The target was small ribosomal subunit protein uS8, from the unclassified Parcubacteria group.

Target sequence: MSDPIAQALTAVLNSQAVRKPTAKVVYSKINYAVCKILEQYGFVDGVERAGKKDKKYLEVTLKYGADRLGVIHTVRRVSKPGKRVYAGYRELHWPQGVLIVVSTPDGIMAAHEAKKKKLGGELICSVS

Starting nanobody binder, numbered sequentially along the chain: QVQLQESGGGLVQAGGSLRLSCAVSGSGFVIRLMGWYRQAPGKQREFVASIASDGKLYYRDSVKGRFTISRDNAKNTVYLQMNSLKPEDTAVYYCNALIADNPGFDILTIYWGQGTQVTVSS

This is the structural model for those sequences.
Amino acid sequence: MSDPIAQALTAVLNSQAVRKPTAKVVYSKINYAVCKILEQYGFVDGVERAGKKDKKYLEVTLKYGADRLGVIHTVRRVSKPGKRVYAGYRELHWPQGVLIVVSTPDGIMAAHEAKKKKLGGELICSVS
Amino acid sequence: QVQLQESGGGLVQAGGSLRLSCAVSGSGFVIRLMGWYRQAPGKQREFVASIASDGKLYYRDSVKGRFTISRDNAKNTVYLQMNSLKPEDTAVYYCNALIADNPGFDILTIYWGQGTQVTVSS
């Protein structure tokens, strides 16, 4: 597991692509934070911790639009193990309809929120 | 520049068979999953079948036993063999694919084809 965030994003998209109601994602504090941002911005319908205390996972409730298609179309893994990508808050820019997830000193948040707080950080991923 | 192209649609009598193909053109990518959806006039697009890179198969309940999805990795092509066709199978069939730009992906995207018409007459 060299990139747990990439594995989490892959699990979500794979599950959406075959019309599953939920995706099972390996639990970590970072995966939980990323998935909660996806929920906040309407890319998934819910994120719950599940499983036994020794085998925790995340149960991510997938969201399907009015056309019954999944709402996530593209995921970018920006910063990766071995190639980290950072930006200051003035450098945070995003196209309309694109969620950028940033790891800041105050936690993982959307780029919009980070810029408002004048926080830069590591660019984790984008979702659209 | 990934492109998906469906082929193999047409007019067939109820009880007949058709084989749909969807070829993925381009280079420098990894196909994680390929599948088929369909859309009848005035209805929402619905899932039909998919095949993951690990070979796991998924089917809509109403087509199980009648439709078979398969793929040819050398040709980057997915097939949908449709047997025992019924008038309610009439629809435009769309291919889709979940594609990474490299094995570790910088970008993971769902692509769609333009669709191929299948018409099943009574």

All structures and binding outcomes here were computed, and none was tested by experiment.

The L33Y/F105I candidate was predicted to bind far more weakly than the starting design. The binder's Leu33, in CDR1, had rested against the target's Ala17 and Val18, and its Phe105, in CDR3, against Ala6, Val75 and Arg77. The candidate could not be placed reliably on the target. Tyrosine may have crowded one site, or isoleucine underfilled the other.

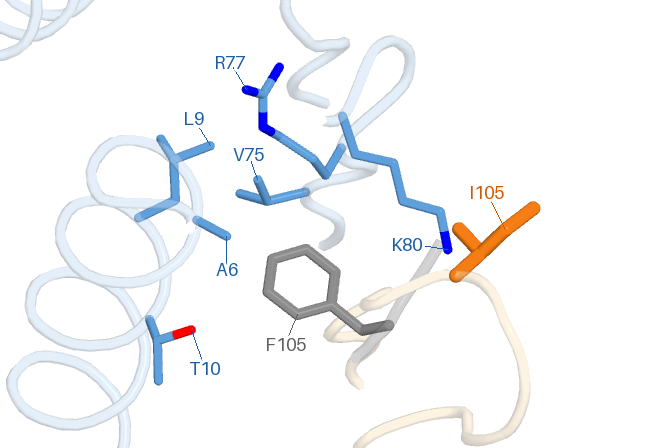
F105I beside target Ala6, Leu9, Thr10, Val75, Arg77 and Lys80, with the old side chain gray, the new one orange and target residues blue. These views use one predicted model apiece and draw its polar contacts as dashes; the description keeps to bonds found in a majority of the models.

The Y58G form performed worse in the prediction than the starting design. Tyr58, in the binder's CDR2, had covered the target's Val18, and with glycine no dependable binding arrangement emerged. Removing the ring probably exposed that hydrophobic spot, and glycine may also have loosened the backbone.

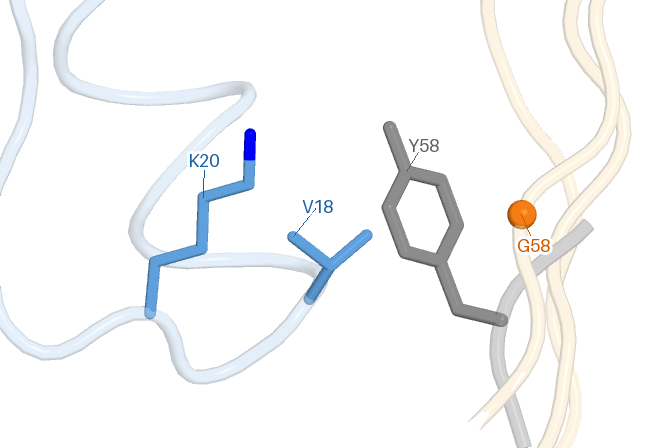
Y58G with target Val18 and Lys20.

D106P/L108S, in CDR3, strongly disfavored predicted binding. The binder's Asp106 and Leu108 had made backbone hydrogen bonds to Arg77 and Val75 in a target strand. Asp106 had also formed a salt bridge with the target's Lys80, while Leu108 had touched Thr10 and Leu13. The candidate's placement was uncertain, but proline lacks both a charge and a backbone NH, and serine offers little hydrophobic surface, so either could have hurt.

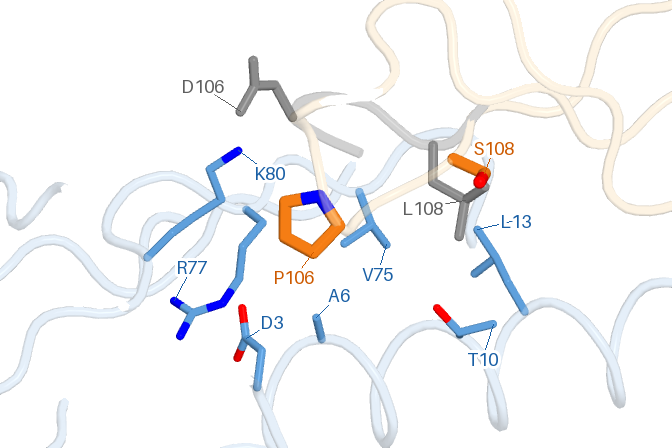
D106P/L108S laid onto the earlier pose, with target Asp3, Ala6, Thr10, Leu13, Val75, Arg77 and Lys80.

Following R32N/F105W, predicted binding was greatly enhanced, and this candidate became the working design. The binder's Trp105 kept phenylalanine's contacts with target Ala6, Val75 and Arg77 and added Leu9 and Arg76. It also hydrogen-bonded to Thr10, and both its backbone and that of binder Gly104 bonded to Lys80. Tryptophan's larger ring and NH donor seemed well suited to this partly polar site between helix and strand. In CDR1, Arg32 had only grazed the target's Thr10, and Asn32 grazed Thr10 and Asn14. The contacts pointed to tryptophan, although the mutations were not tried separately.

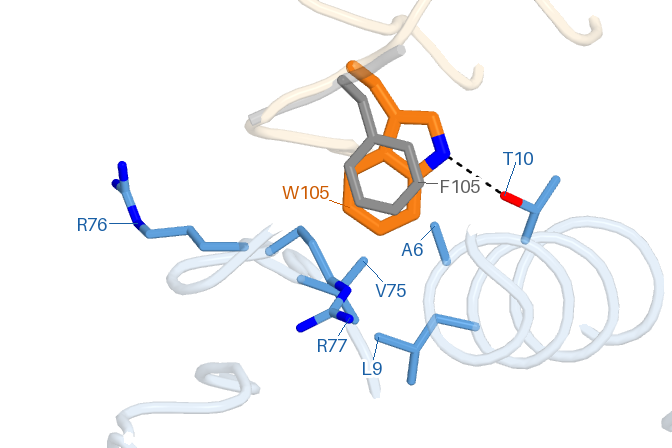
F105W among target Ala6, Leu9, Thr10, Val75, Arg76 and Arg77.

The I110Q candidate was a stronger predicted binder than the working design and replaced it. The binder's Ile110, in CDR3, had made a backbone hydrogen bond with the target's His73. Glutamine kept it and added a bond to the backbone of target Ile72. Its long, polar side chain could reach a partner that isoleucine could not bond to, which plausibly explained the gain.

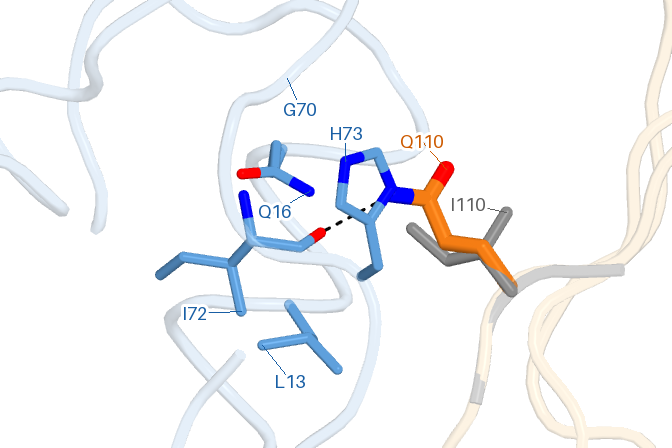
I110Q with target Leu13, Gln16, Gly70, Ile72 and His73.

The A52L/Q110I form was predicted to perform on a par with the working design and was not kept. Restoring the binder's Ile110 traded the bond to target Ile72 for contact with Leu13. In CDR2, Ala52 had made no lasting contact, whereas leucine brushed the target's Asn14 and Val18. Since glutamine had outperformed isoleucine on its own, Leu52 may have offset a loss at position 110.

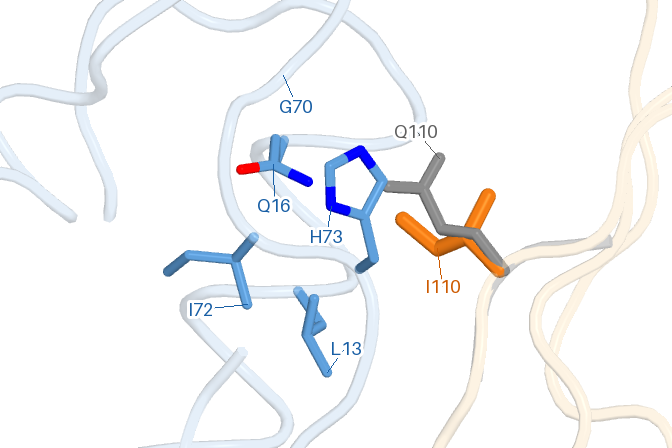
Q110I with target Leu13, Gln16, Gly70, Ile72 and His73.

W105F/Q110L heavily disfavored binding in the model. The binder's Phe105 retained target Ala6 and Arg77 but lost Leu9, Val75, Arg76 and the hydrogen bond to Thr10. Leu110 kept the backbone bond with the target's His73 but not the bond to Ile72. Each mutation removed a polar side-chain group, and the smaller ring also covered less surface, so both probably contributed.

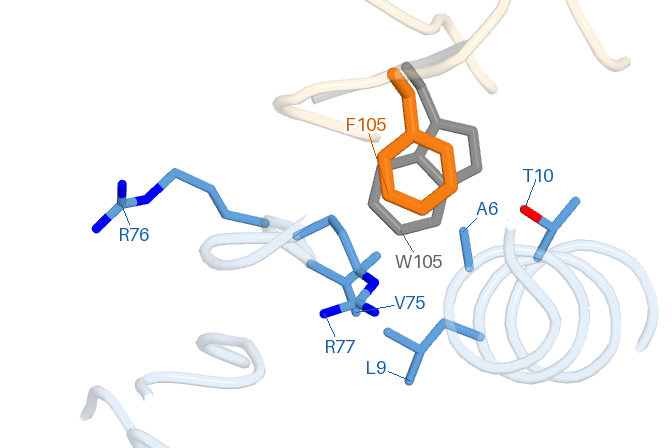
W105F among target Ala6, Leu9, Thr10, Val75, Arg76 and Arg77.

Following L108P, predicted binding was sharply reduced. The binder's Leu108 had nestled against target Leu13 and Val75 and paired with the Val75 backbone, whereas proline touched only Thr10. The binder's Trp105 also lost its contacts with Ala6 and Leu9. Unable to donate a backbone hydrogen bond, proline probably broke the strand pairing and shifted the neighboring loop.

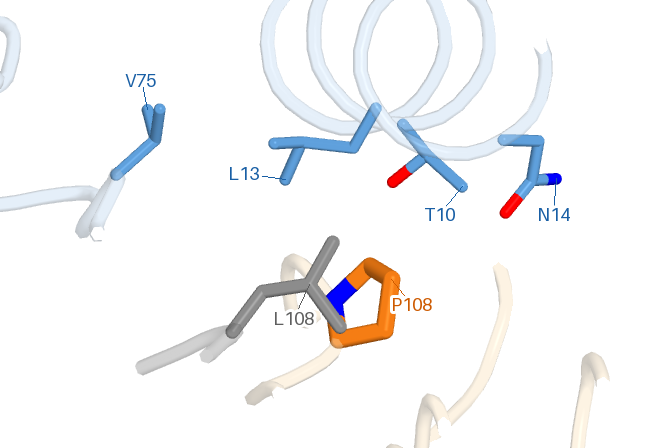
L108P with target Thr10, Leu13, Asn14 and Val75.

The L108N candidate was computed to be a much weaker binder than the working design, and its position on the target was unresolved. Unlike proline, asparagine could in principle keep the backbone bond. The result therefore suggested that the leucine side chain mattered too, a polar amide being a poor partner for the target's hydrophobic Leu13 and Val75.

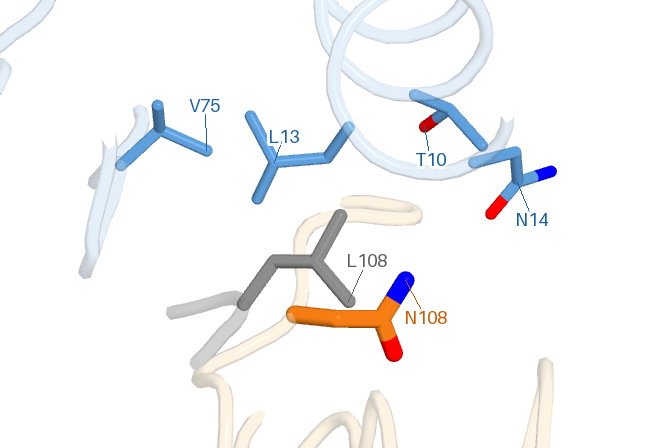
L108N laid onto the earlier pose, with target Thr10, Leu13, Asn14 and Val75.

The D106N/L108I form was expected to perform far worse than the working design. The binder's Ile108 reproduced leucine's contacts with target Leu13 and Val75, including the backbone bond. Asn106 stayed paired with the target's Arg77 but lost the salt bridge and contact with Lys80. The missing charge was the more visible cause, though a poorer fit of isoleucine could not be excluded.

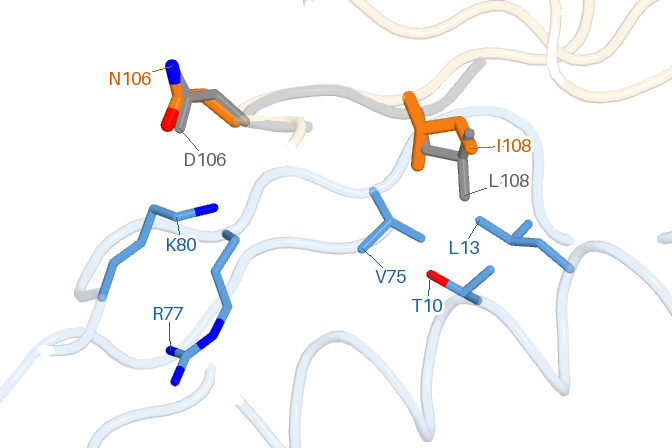
D106N/L108I with target Thr10, Leu13, Val75, Arg77 and Lys80.

N32T/I107F strongly disfavored modelled binding. The binder's Asn32 had lightly touched target Thr10 and Asn14, and its Ile107, in CDR3, had lain against Arg76. No trustworthy complex was obtained, so the contacts could not show whether the shorter threonine or the bulkier phenylalanine was responsible.

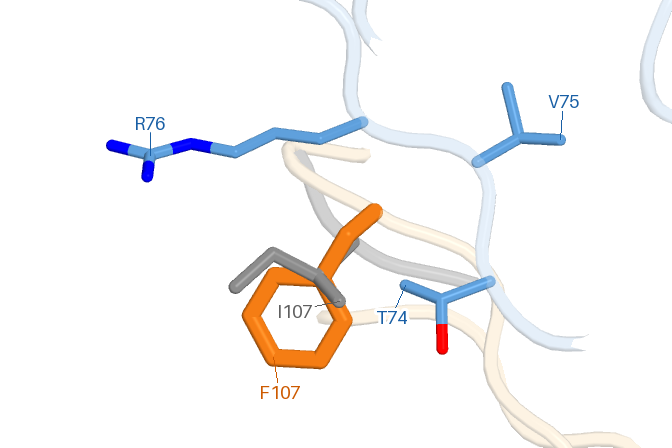
I107F with target Thr74, Val75 and Arg76.

Following G28N/A52F, predicted binding was enhanced, and this became the working design. Position 28, in the binder's CDR1, had no sustained target contact before or after. Phe52, however, settled against the target's Asn14 and Val18, apparently bridging a gap that alanine had left open and leucine had only just spanned. Nearby, binder Leu33 moved from Val18 to Ala17, and Tyr58 gained a hydrogen bond to target Lys20. The bond from binder Gln110 to Ile72 disappeared, so it was evidently not a fixed feature. Phe52 was the likelier contributor, but an indirect effect of Asn28 remained possible.

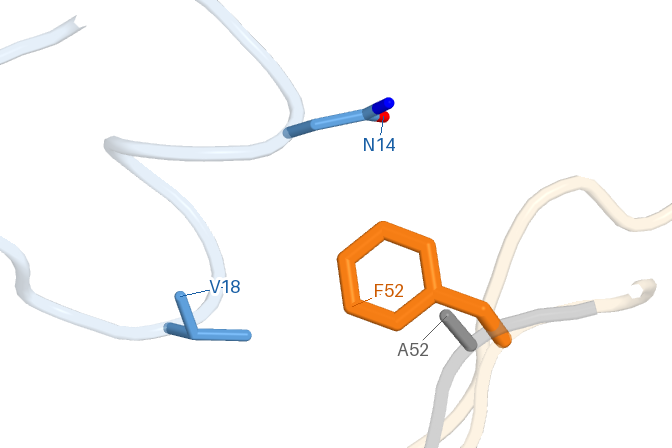
A52F with target Asn14 and Val18.

The N32T/L98I candidate was a far weaker predicted binder than the working design. By now the binder's Asn32 hydrogen-bonded to the target's Asn14, which threonine scarcely reached. In CDR3, Leu98 had touched target Leu13 and Asn14, whereas isoleucine touched Leu13 and Ala17. Binder Leu33 lost contact with Asn14 as well. A weaker hold around that residue was a plausible cause, but could not be assigned to either mutation.

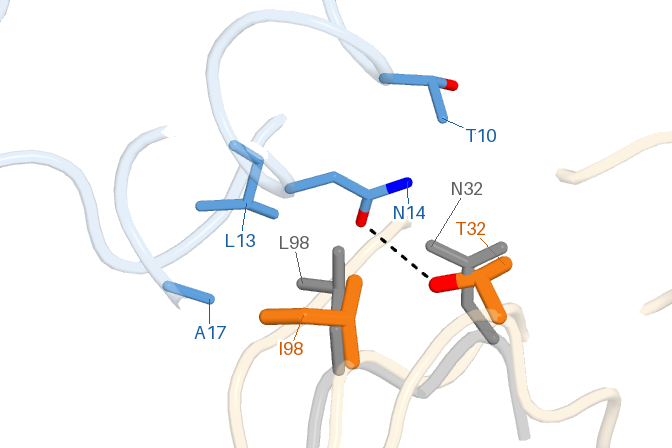
N32T/L98I with target Thr10, Leu13, Asn14 and Ala17.

The D106Y/I107Y form performed worse than the working design in the model. The binder's Tyr106 kept the backbone bond with target Arg77 and lay against Lys80, but formed no salt bridge. Tyr107 retained isoleucine's contact with the target's Arg76 and added a hydrogen bond to it, and binder Gln110 regained its bond to Ile72. These additions may have softened the loss of the charge without making up for it.

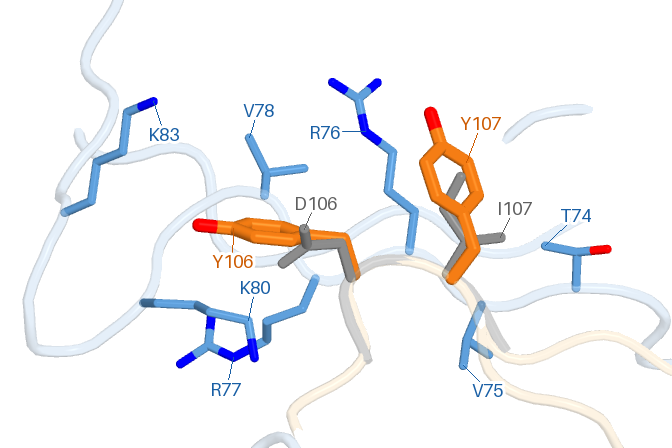
D106Y/I107Y with target Thr74, Val75, Arg76, Arg77, Val78, Lys80 and Lys83.

D106V strongly disfavored predicted binding. The binder's Val106 preserved the backbone bond with the target's Arg77 but lost the salt bridge to Lys80. With no other mutation involved, this was the clearest sign that aspartate mattered, most likely through its charge, which the proline, asparagine and tyrosine replacements had also lacked.

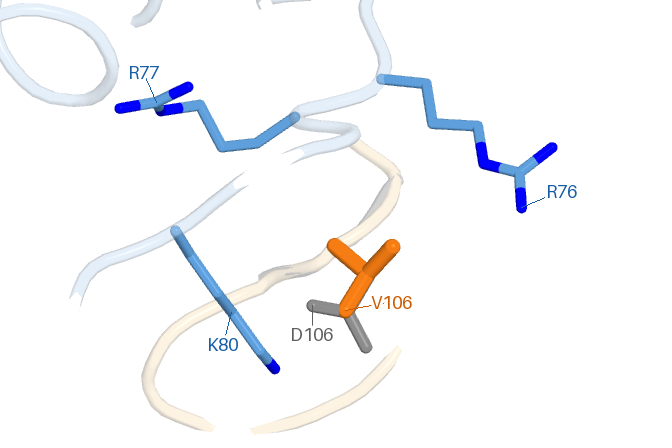
D106V with target Arg76, Arg77 and Lys80.

The best design overall carried G28N/R32N/A52F/F105W/I110Q. It was predicted to bind far better than the starting design, with a confidently modelled interface.

Final sequence: QVQLQESGGGLVQAGGSLRLSCAVSGSNFVINLMGWYRQAPGKQREFVASIFSDGKLYYRDSVKGRFTISRDNAKNTVYLQMNSLKPEDTAVYYCNALIADNPGWDILTQYWGQGTQVTVSS

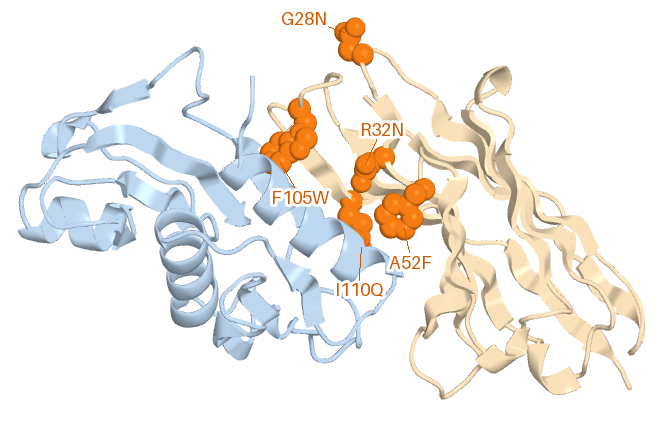
The final complex, with the target pale blue, the binder pale orange and side chains that differ from the start as orange spheres.

For this target, the predictions favored a CDR3 whose backbone paired with the target strand, through binder positions 106, 108 and 110 to Arg77, Val75 and His73. Along that stretch they favored tryptophan at 105 to span helix and strand and bond to Thr10, aspartate at 106 to meet Lys80, leucine at 108 against Leu13 and Val75, and polar glutamine at 110.

Around the target's Asn14, Ala17 and Val18, they favored aromatic rings at binder positions 52 and 58, a hydrogen-bonding asparagine at 32, and leucines at 33 and 98, although only position 58 was tested alone. The binder's framework residues Tyr37, Gln44, Arg45, Phe47 and Trp112 also met the target, around Ala17 to Arg19, Arg68 and Leu69, but were never varied.

The predictions argued most directly against removing the charge at binder position 106, placing proline or a small polar residue at 108, and stripping the side chain from 58. Smaller residues at 105, threonine at 32 and aromatics at 107 also appeared only in poorer candidates, but always alongside another mutation.